Target, a putative pterin-4-alpha-carbinolamine dehydratase from Gulosibacter: MARISTEEAQRAVPNWRVGEDGLEVDLKAKDFREAFDFLTKIAELAEAQQHHPDFNVRYNRIWLRVMSHDIQGLSDRDIRFAQAAETVIEESGLERS

Starting minibinder: MDYDNLTVDELEELFEKSEFDSLDELVEFIKLAFKVLFLVPGLSKEEMERVKEIKLRASDKFYEKHPNIEREPDITVFFPNN

The target site spans a helical face from Phe32 to Glu47, a loop around His52, and a strand from Asp54 to Arg58. All structures and changes in binding here are predictions, not measurements. Each mutant carries swaps in the binder and is compared with the reference, the best design so far.

## Positions 38 and 39

Q: What happens with phenylalanine 38 to leucine plus leucine 39 to valine?

A: Predicted affinity is far lower, with no reliable pose. Phe38 lies against target Ile42, Ala43, His52, Pro53 and Phe55, while binder Leu39 only grazes target His52. Losing the broad ring is the likelier cause.

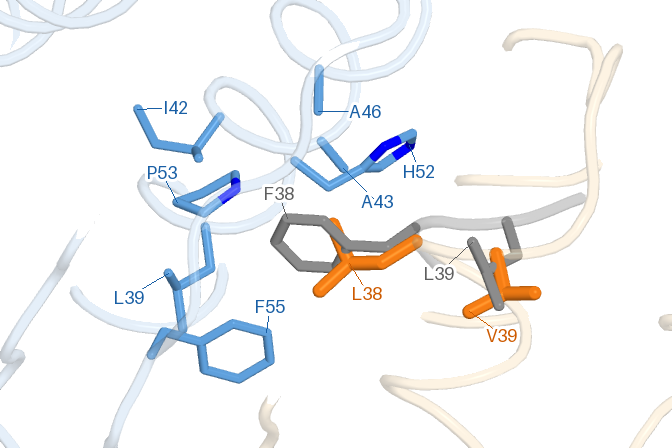
Leu38 and Val39 near target His52 and Phe55, with old side chains gray, new ones orange and target residues blue. In every panel, a dashed line is a polar contact in that particular model; a bond that most other predictions lack is treated as absent in the text.

## Positions 37 and 49

Q: How does leucine 37 to threonine fare with glutamate 49 to tyrosine?

A: The mutant comes out far behind in the prediction and cannot be placed confidently. Leu37 rests on target Phe36 and Thr40, whereas Glu49 has no lasting contact. Smaller, polar threonine may cover that surface poorly.

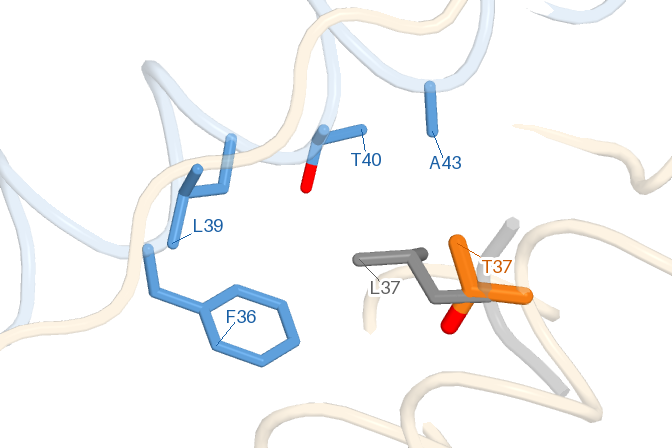
Leucine 37 to threonine, overlaid near target Phe36 and Thr40.

## Positions 34 and 72

Q: What about phenylalanine 34 to histidine with glutamate 72 to lysine?

A: Binding is predicted to weaken greatly, and the pose is uncertain. Histidine brings polarity to Phe34's greasy site among target Phe36, Leu39, Phe55 and Val57. Lysine reverses a charge beside target Tyr59. Either could hurt.

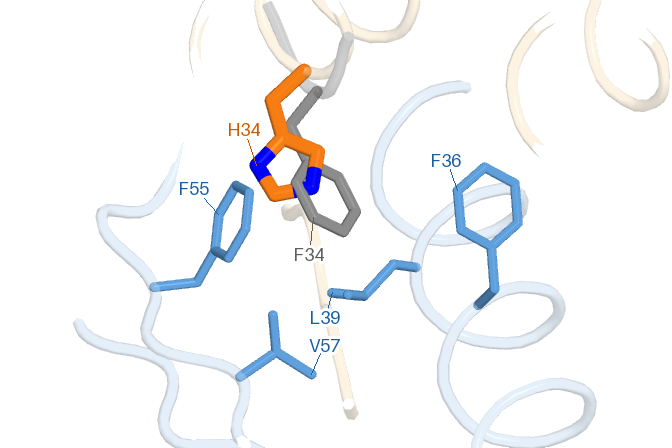
Phenylalanine 34 to histidine, overlaid near target Leu39 and Phe55.

## Positions 48 and 82

Q: What follows from methionine 48 to leucine and asparagine 82 to threonine?

A: Predicted affinity is lower. Leu48 keeps target Thr40 but loses Glu44. Thr82 still touches target His51 and His52, but lacks asparagine's hydrogen bonds to those residues, Met67 and His69, probably loosening the binder's tail.

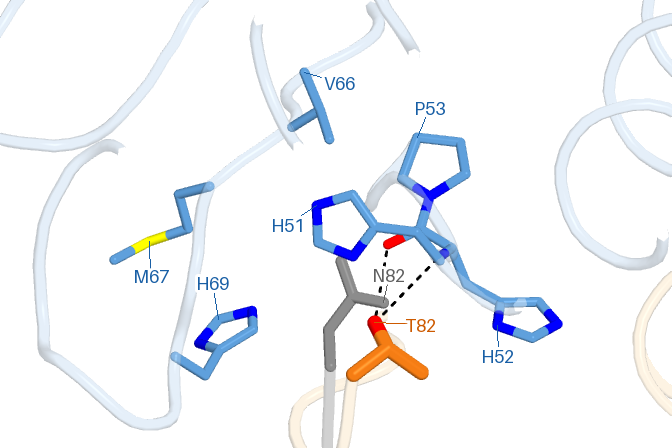
Asparagine 82 to threonine near target His51, His52 and His69.

## Position 76

Q: What does threonine 76 to valine do?

A: This mutant is predicted to bind much more weakly, with no dependable pose. Thr76, on the binder's strand, hydrogen-bonds to target Asn56. Valine has a similar shape but no hydroxyl, suggesting that this bond matters.

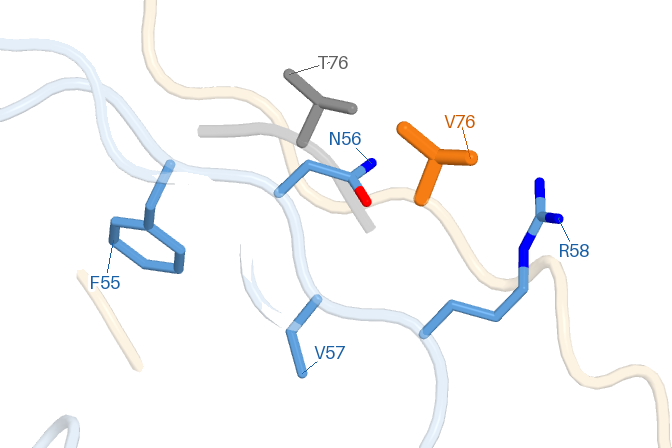
Threonine 76 to valine, overlaid near target Asn56.

## Positions 34 and 59

Q: How do phenylalanine 34 to tyrosine and serine 59 to methionine fare?

A: They come out ahead in the prediction, and both enter the reference. Tyr34 keeps phenylalanine's contacts. Met59 reaches target Phe32, where serine had no stable partner, and binder Lys55 gains target Phe36. Added nonpolar coverage may explain it, though neither swap is tested alone.

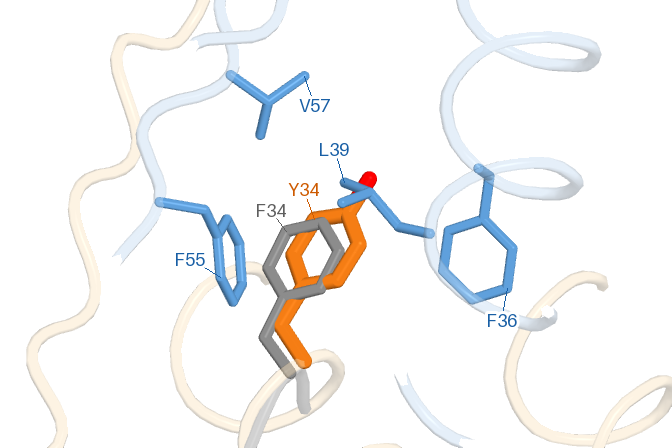
Phenylalanine 34 to tyrosine near target Phe36, Leu39, Phe55 and Val57.

## Positions 34 and 78

Q: What comes of tyrosine 34 to leucine with phenylalanine 78 to proline?

A: The mutant is far inferior by the score, and its placement is unreliable. Leucine removes the ring from position 34's hydrophobic site. Proline replaces a ring touching target Asp54 and Trp63, and may distort the backbone just past the binder's strand.

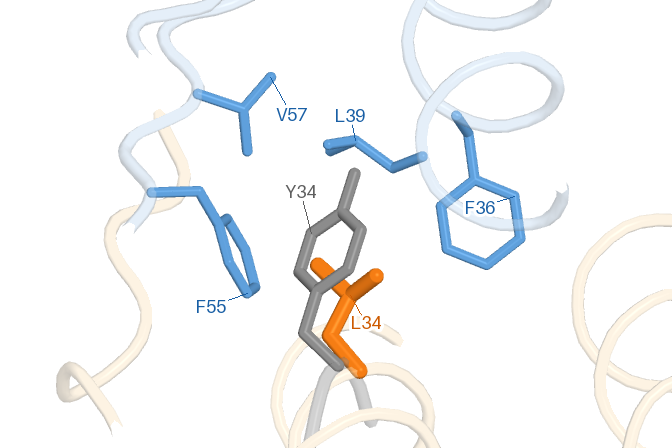
Tyrosine 34 to leucine near target Leu39 and Phe55.

## Position 38

Q: What is the effect of phenylalanine 38 to serine?

A: Predicted affinity is much lower, and no convincing pose emerges. Tiny, polar serine presumably cannot replace the ring against target Ile42, Ala43, Pro53 and Phe55.

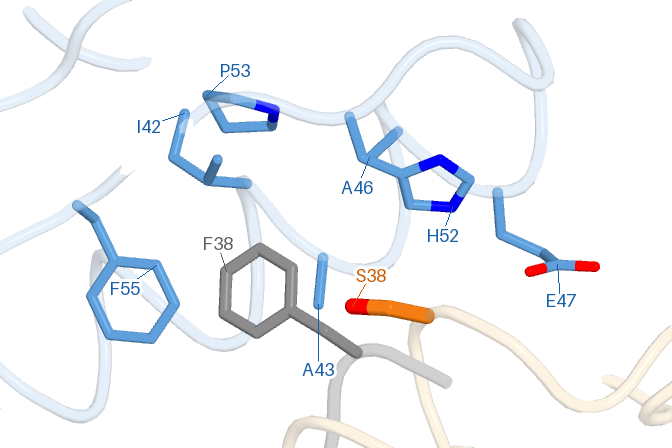
Phenylalanine 38 to serine near target Ile42, Pro53 and Phe55.

## Positions 72 and 75

Q: What about glutamate 72 to aspartate with isoleucine 75 to leucine?

A: The pair is predicted to weaken binding sharply, leaving the pose in doubt. Ile75's backbone bonds to target Asn56 and Val57, and leucine, lacking a beta branch, may favor that strand less. Shorter aspartate might also miss Glu72's partners, target Arg58 and Tyr59.

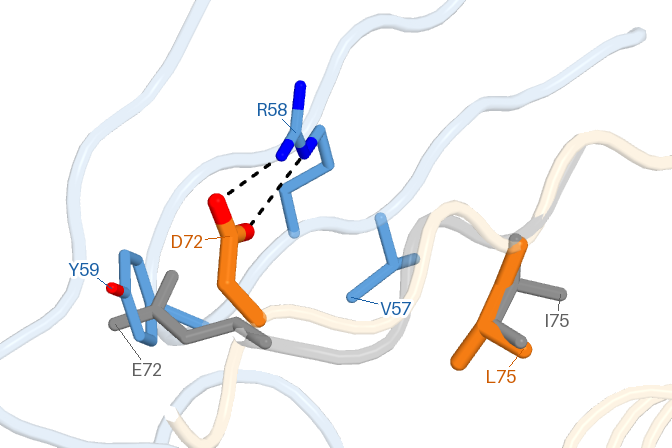
Leu75 and Asp72 near target Val57, Arg58 and Tyr59.

## Positions 52 and 79

Q: How does lysine 52 to tyrosine fare with phenylalanine 79 to tryptophan?

A: It falls far behind in the prediction, without a trustworthy pose. Tyrosine cannot make Lys52's salt bridge to target Asp37. Tryptophan may be too bulky for Phe79's place against target His52 and Phe55.

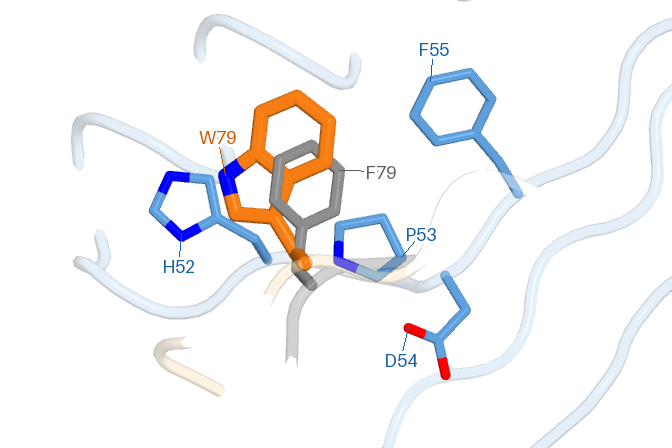
Phenylalanine 79 to tryptophan near target His52 and Phe55.

## Positions 72 and 75 again

Q: What happens with glutamate 72 to glutamine and isoleucine 75 to glycine?

A: Much weaker binding is predicted, with no settled pose. Glutamine removes a negative charge near target Arg58, and flexible glycine probably destabilizes the strand pairing with target Val57.

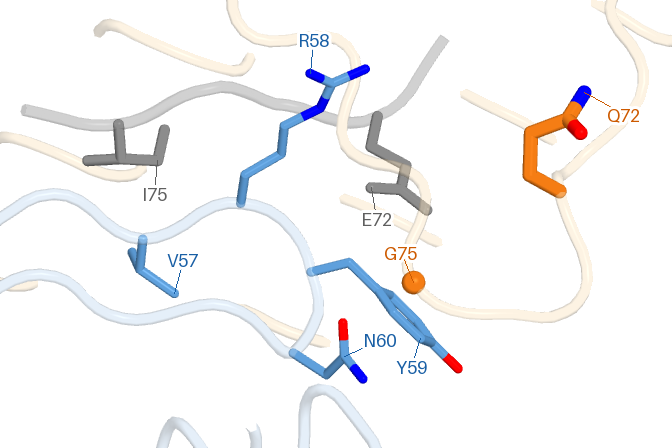
Gly75 and Gln72, overlaid near target Val57 and Arg58.

## Position 55

Q: What does lysine 55 to methionine do?

A: This mutant is predicted to bind more tightly and becomes the reference. Lysine touches target Phe36, while methionine touches both Phe32 and Phe36. Nearby contacts shift both ways, but an uncharged, flexible chain plausibly suits those rings better.

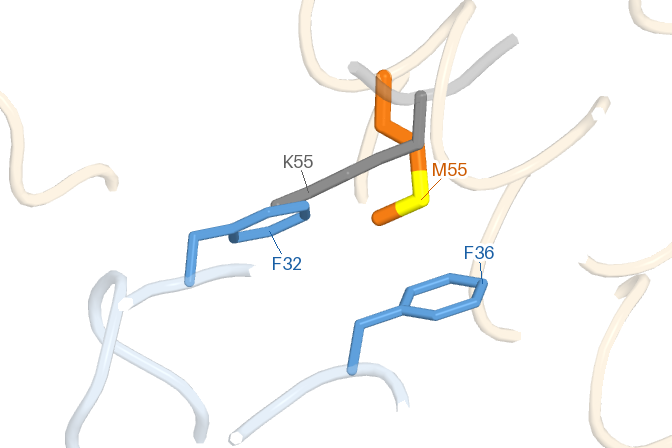
Lysine 55 to methionine near target Phe32 and Phe36.

## Positions 38 and 76

Q: What about phenylalanine 38 to asparagine with threonine 76 to asparagine?

A: Predicted affinity is far lower. Asn76 retains a hydrogen bond to target Asn56. Asn38 keeps target Ala43 and His52 but loses Ile42, Pro53 and Phe55, making it the stronger suspect.

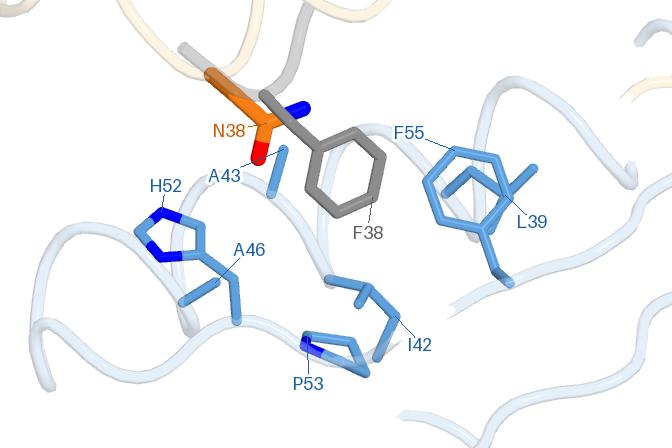
Phenylalanine 38 to asparagine near target Ala43 and His52.

## Positions 34 and 41

Q: How do tyrosine 34 to leucine and proline 41 to glycine fare?

A: The result is inferior by the score. Leu34 retains target Phe55 but loses Leu39 and Val57, suggesting that it underfills the site. Position 41 only brushes target Glu47 either way, though glycine could loosen the binder's loop.

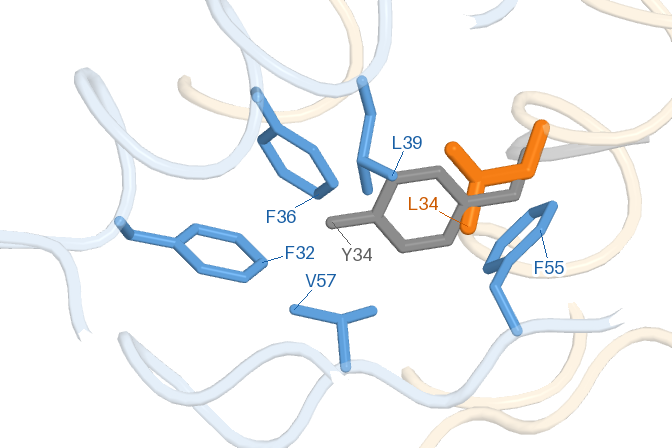
Tyrosine 34 to leucine near target Leu39, Phe55 and Val57.

## Positions 38 and 52

Q: What follows from phenylalanine 38 to asparagine with lysine 52 to arginine?

A: The mutant is predicted to bind far more weakly. Arg52 preserves the salt bridge to target Asp37 but leaves Phe36. Of the ring's partners, Asn38 keeps only target His52, again pointing to lost hydrophobic packing.

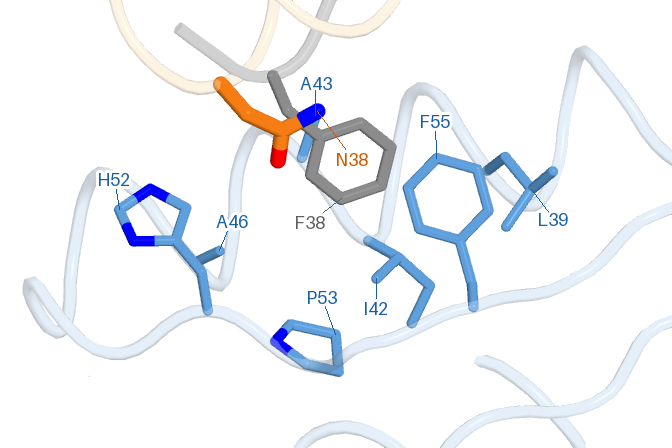
Phenylalanine 38 to asparagine near target His52 and Phe55.

## Position 75

Q: What does isoleucine 75 to glutamate do?

A: It is predicted to weaken binding greatly, and no credible pose results. Ile75 bonds to target Asn56 and Val57 through its backbone, so glutamate may act indirectly, favoring the strand less or putting charge in nonpolar surroundings.

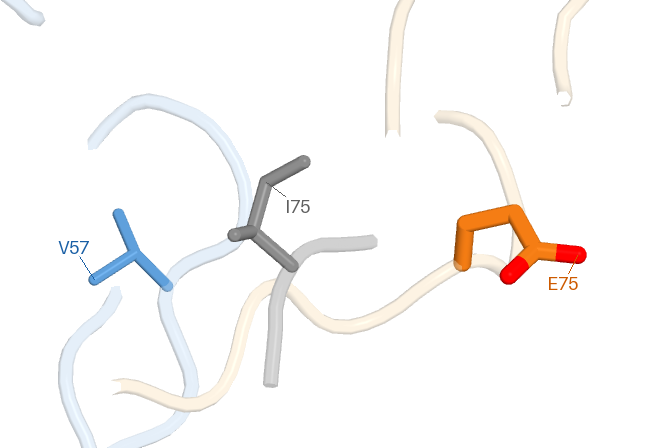
Isoleucine 75 to glutamate, overlaid near target Val57.

## Positions 51 and 75

Q: What happens with valine 51 to isoleucine and isoleucine 75 to valine?

A: Predicted affinity is higher, and both swaps join the reference. Position 51 still touches target Phe36, and Val75 keeps the backbone bonds to target Asn56 and Val57. These unchanged contacts do not explain the gain.

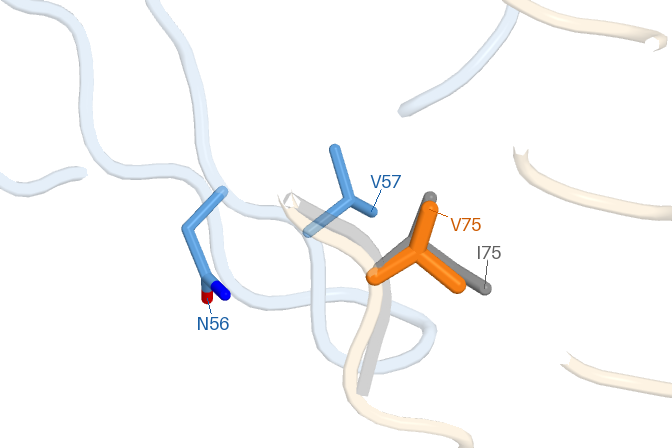
Isoleucine 75 to valine near target Asn56 and Val57.

## Positions 53 and 75

Q: How does glutamate 53 to glutamine fare with valine 75 to isoleucine?

A: It comes out behind in the prediction. Neutral Gln53 loses the salt bridge to target Arg33, and binder Lys52 and Leu56 stop packing against that arginine. Ile75 keeps the backbone bonds, so the lost bridge is a likely cause, though undoing Val75 may contribute.

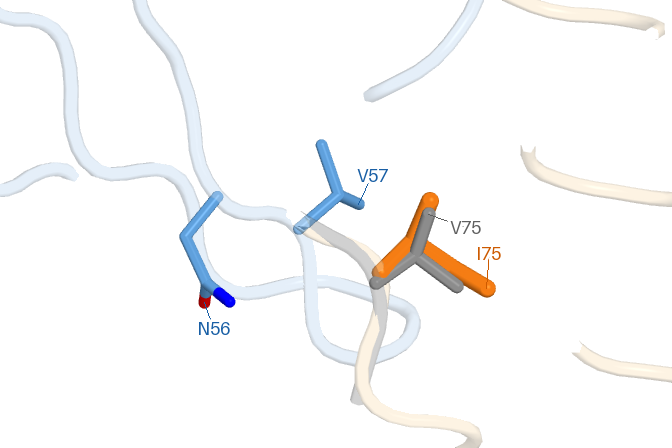
Valine 75 to isoleucine near target Asn56 and Val57.

## What the target wants

The best design carries Tyr34, Ile51, Met55, Met59 and Val75, and is predicted to bind far more tightly than the start, with a confident interface.

Final sequence: MDYDNLTVDELEELFEKSEFDSLDELVEFIKLAYKVLFLVPGLSKEEMERIKEIMLRAMDKFYEKHPNIEREPDVTVFFPNN

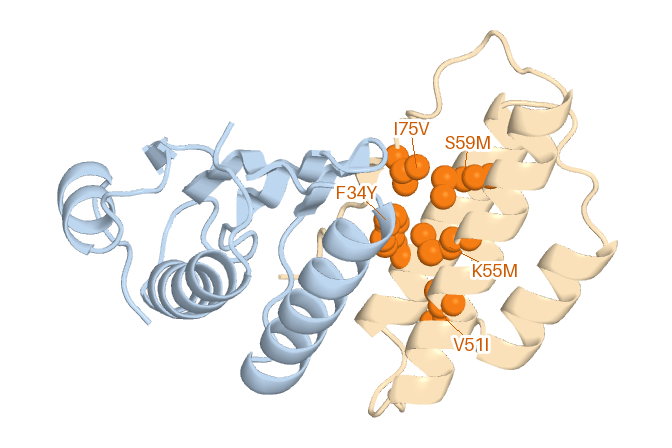
The final complex, with the target pale blue, the binder pale orange and changed side chains as orange spheres.

On the binder's helices, the predictions favor aromatic rings at 34 and 38 against target Leu39 and Phe55, leucine at 37, and nonpolar chains at 51, 55 and 59 over target Phe32 and Phe36. They also favor keeping the salt bridges from Lys52 to target Asp37 and from Glu53 to target Arg33.

Along the target's strand, they favor a beta-branched, nonpolar residue at binder position 75 and a hydrogen-bonding side chain at 76, with Phe79 and Asn82 holding the tail near target His52.

The clearest predicted losses to avoid are a small polar residue at 38, glutamate at 75 and removal of the hydroxyl at 76. Each is shown by a lone swap, whereas preferences drawn from paired swaps are less certain.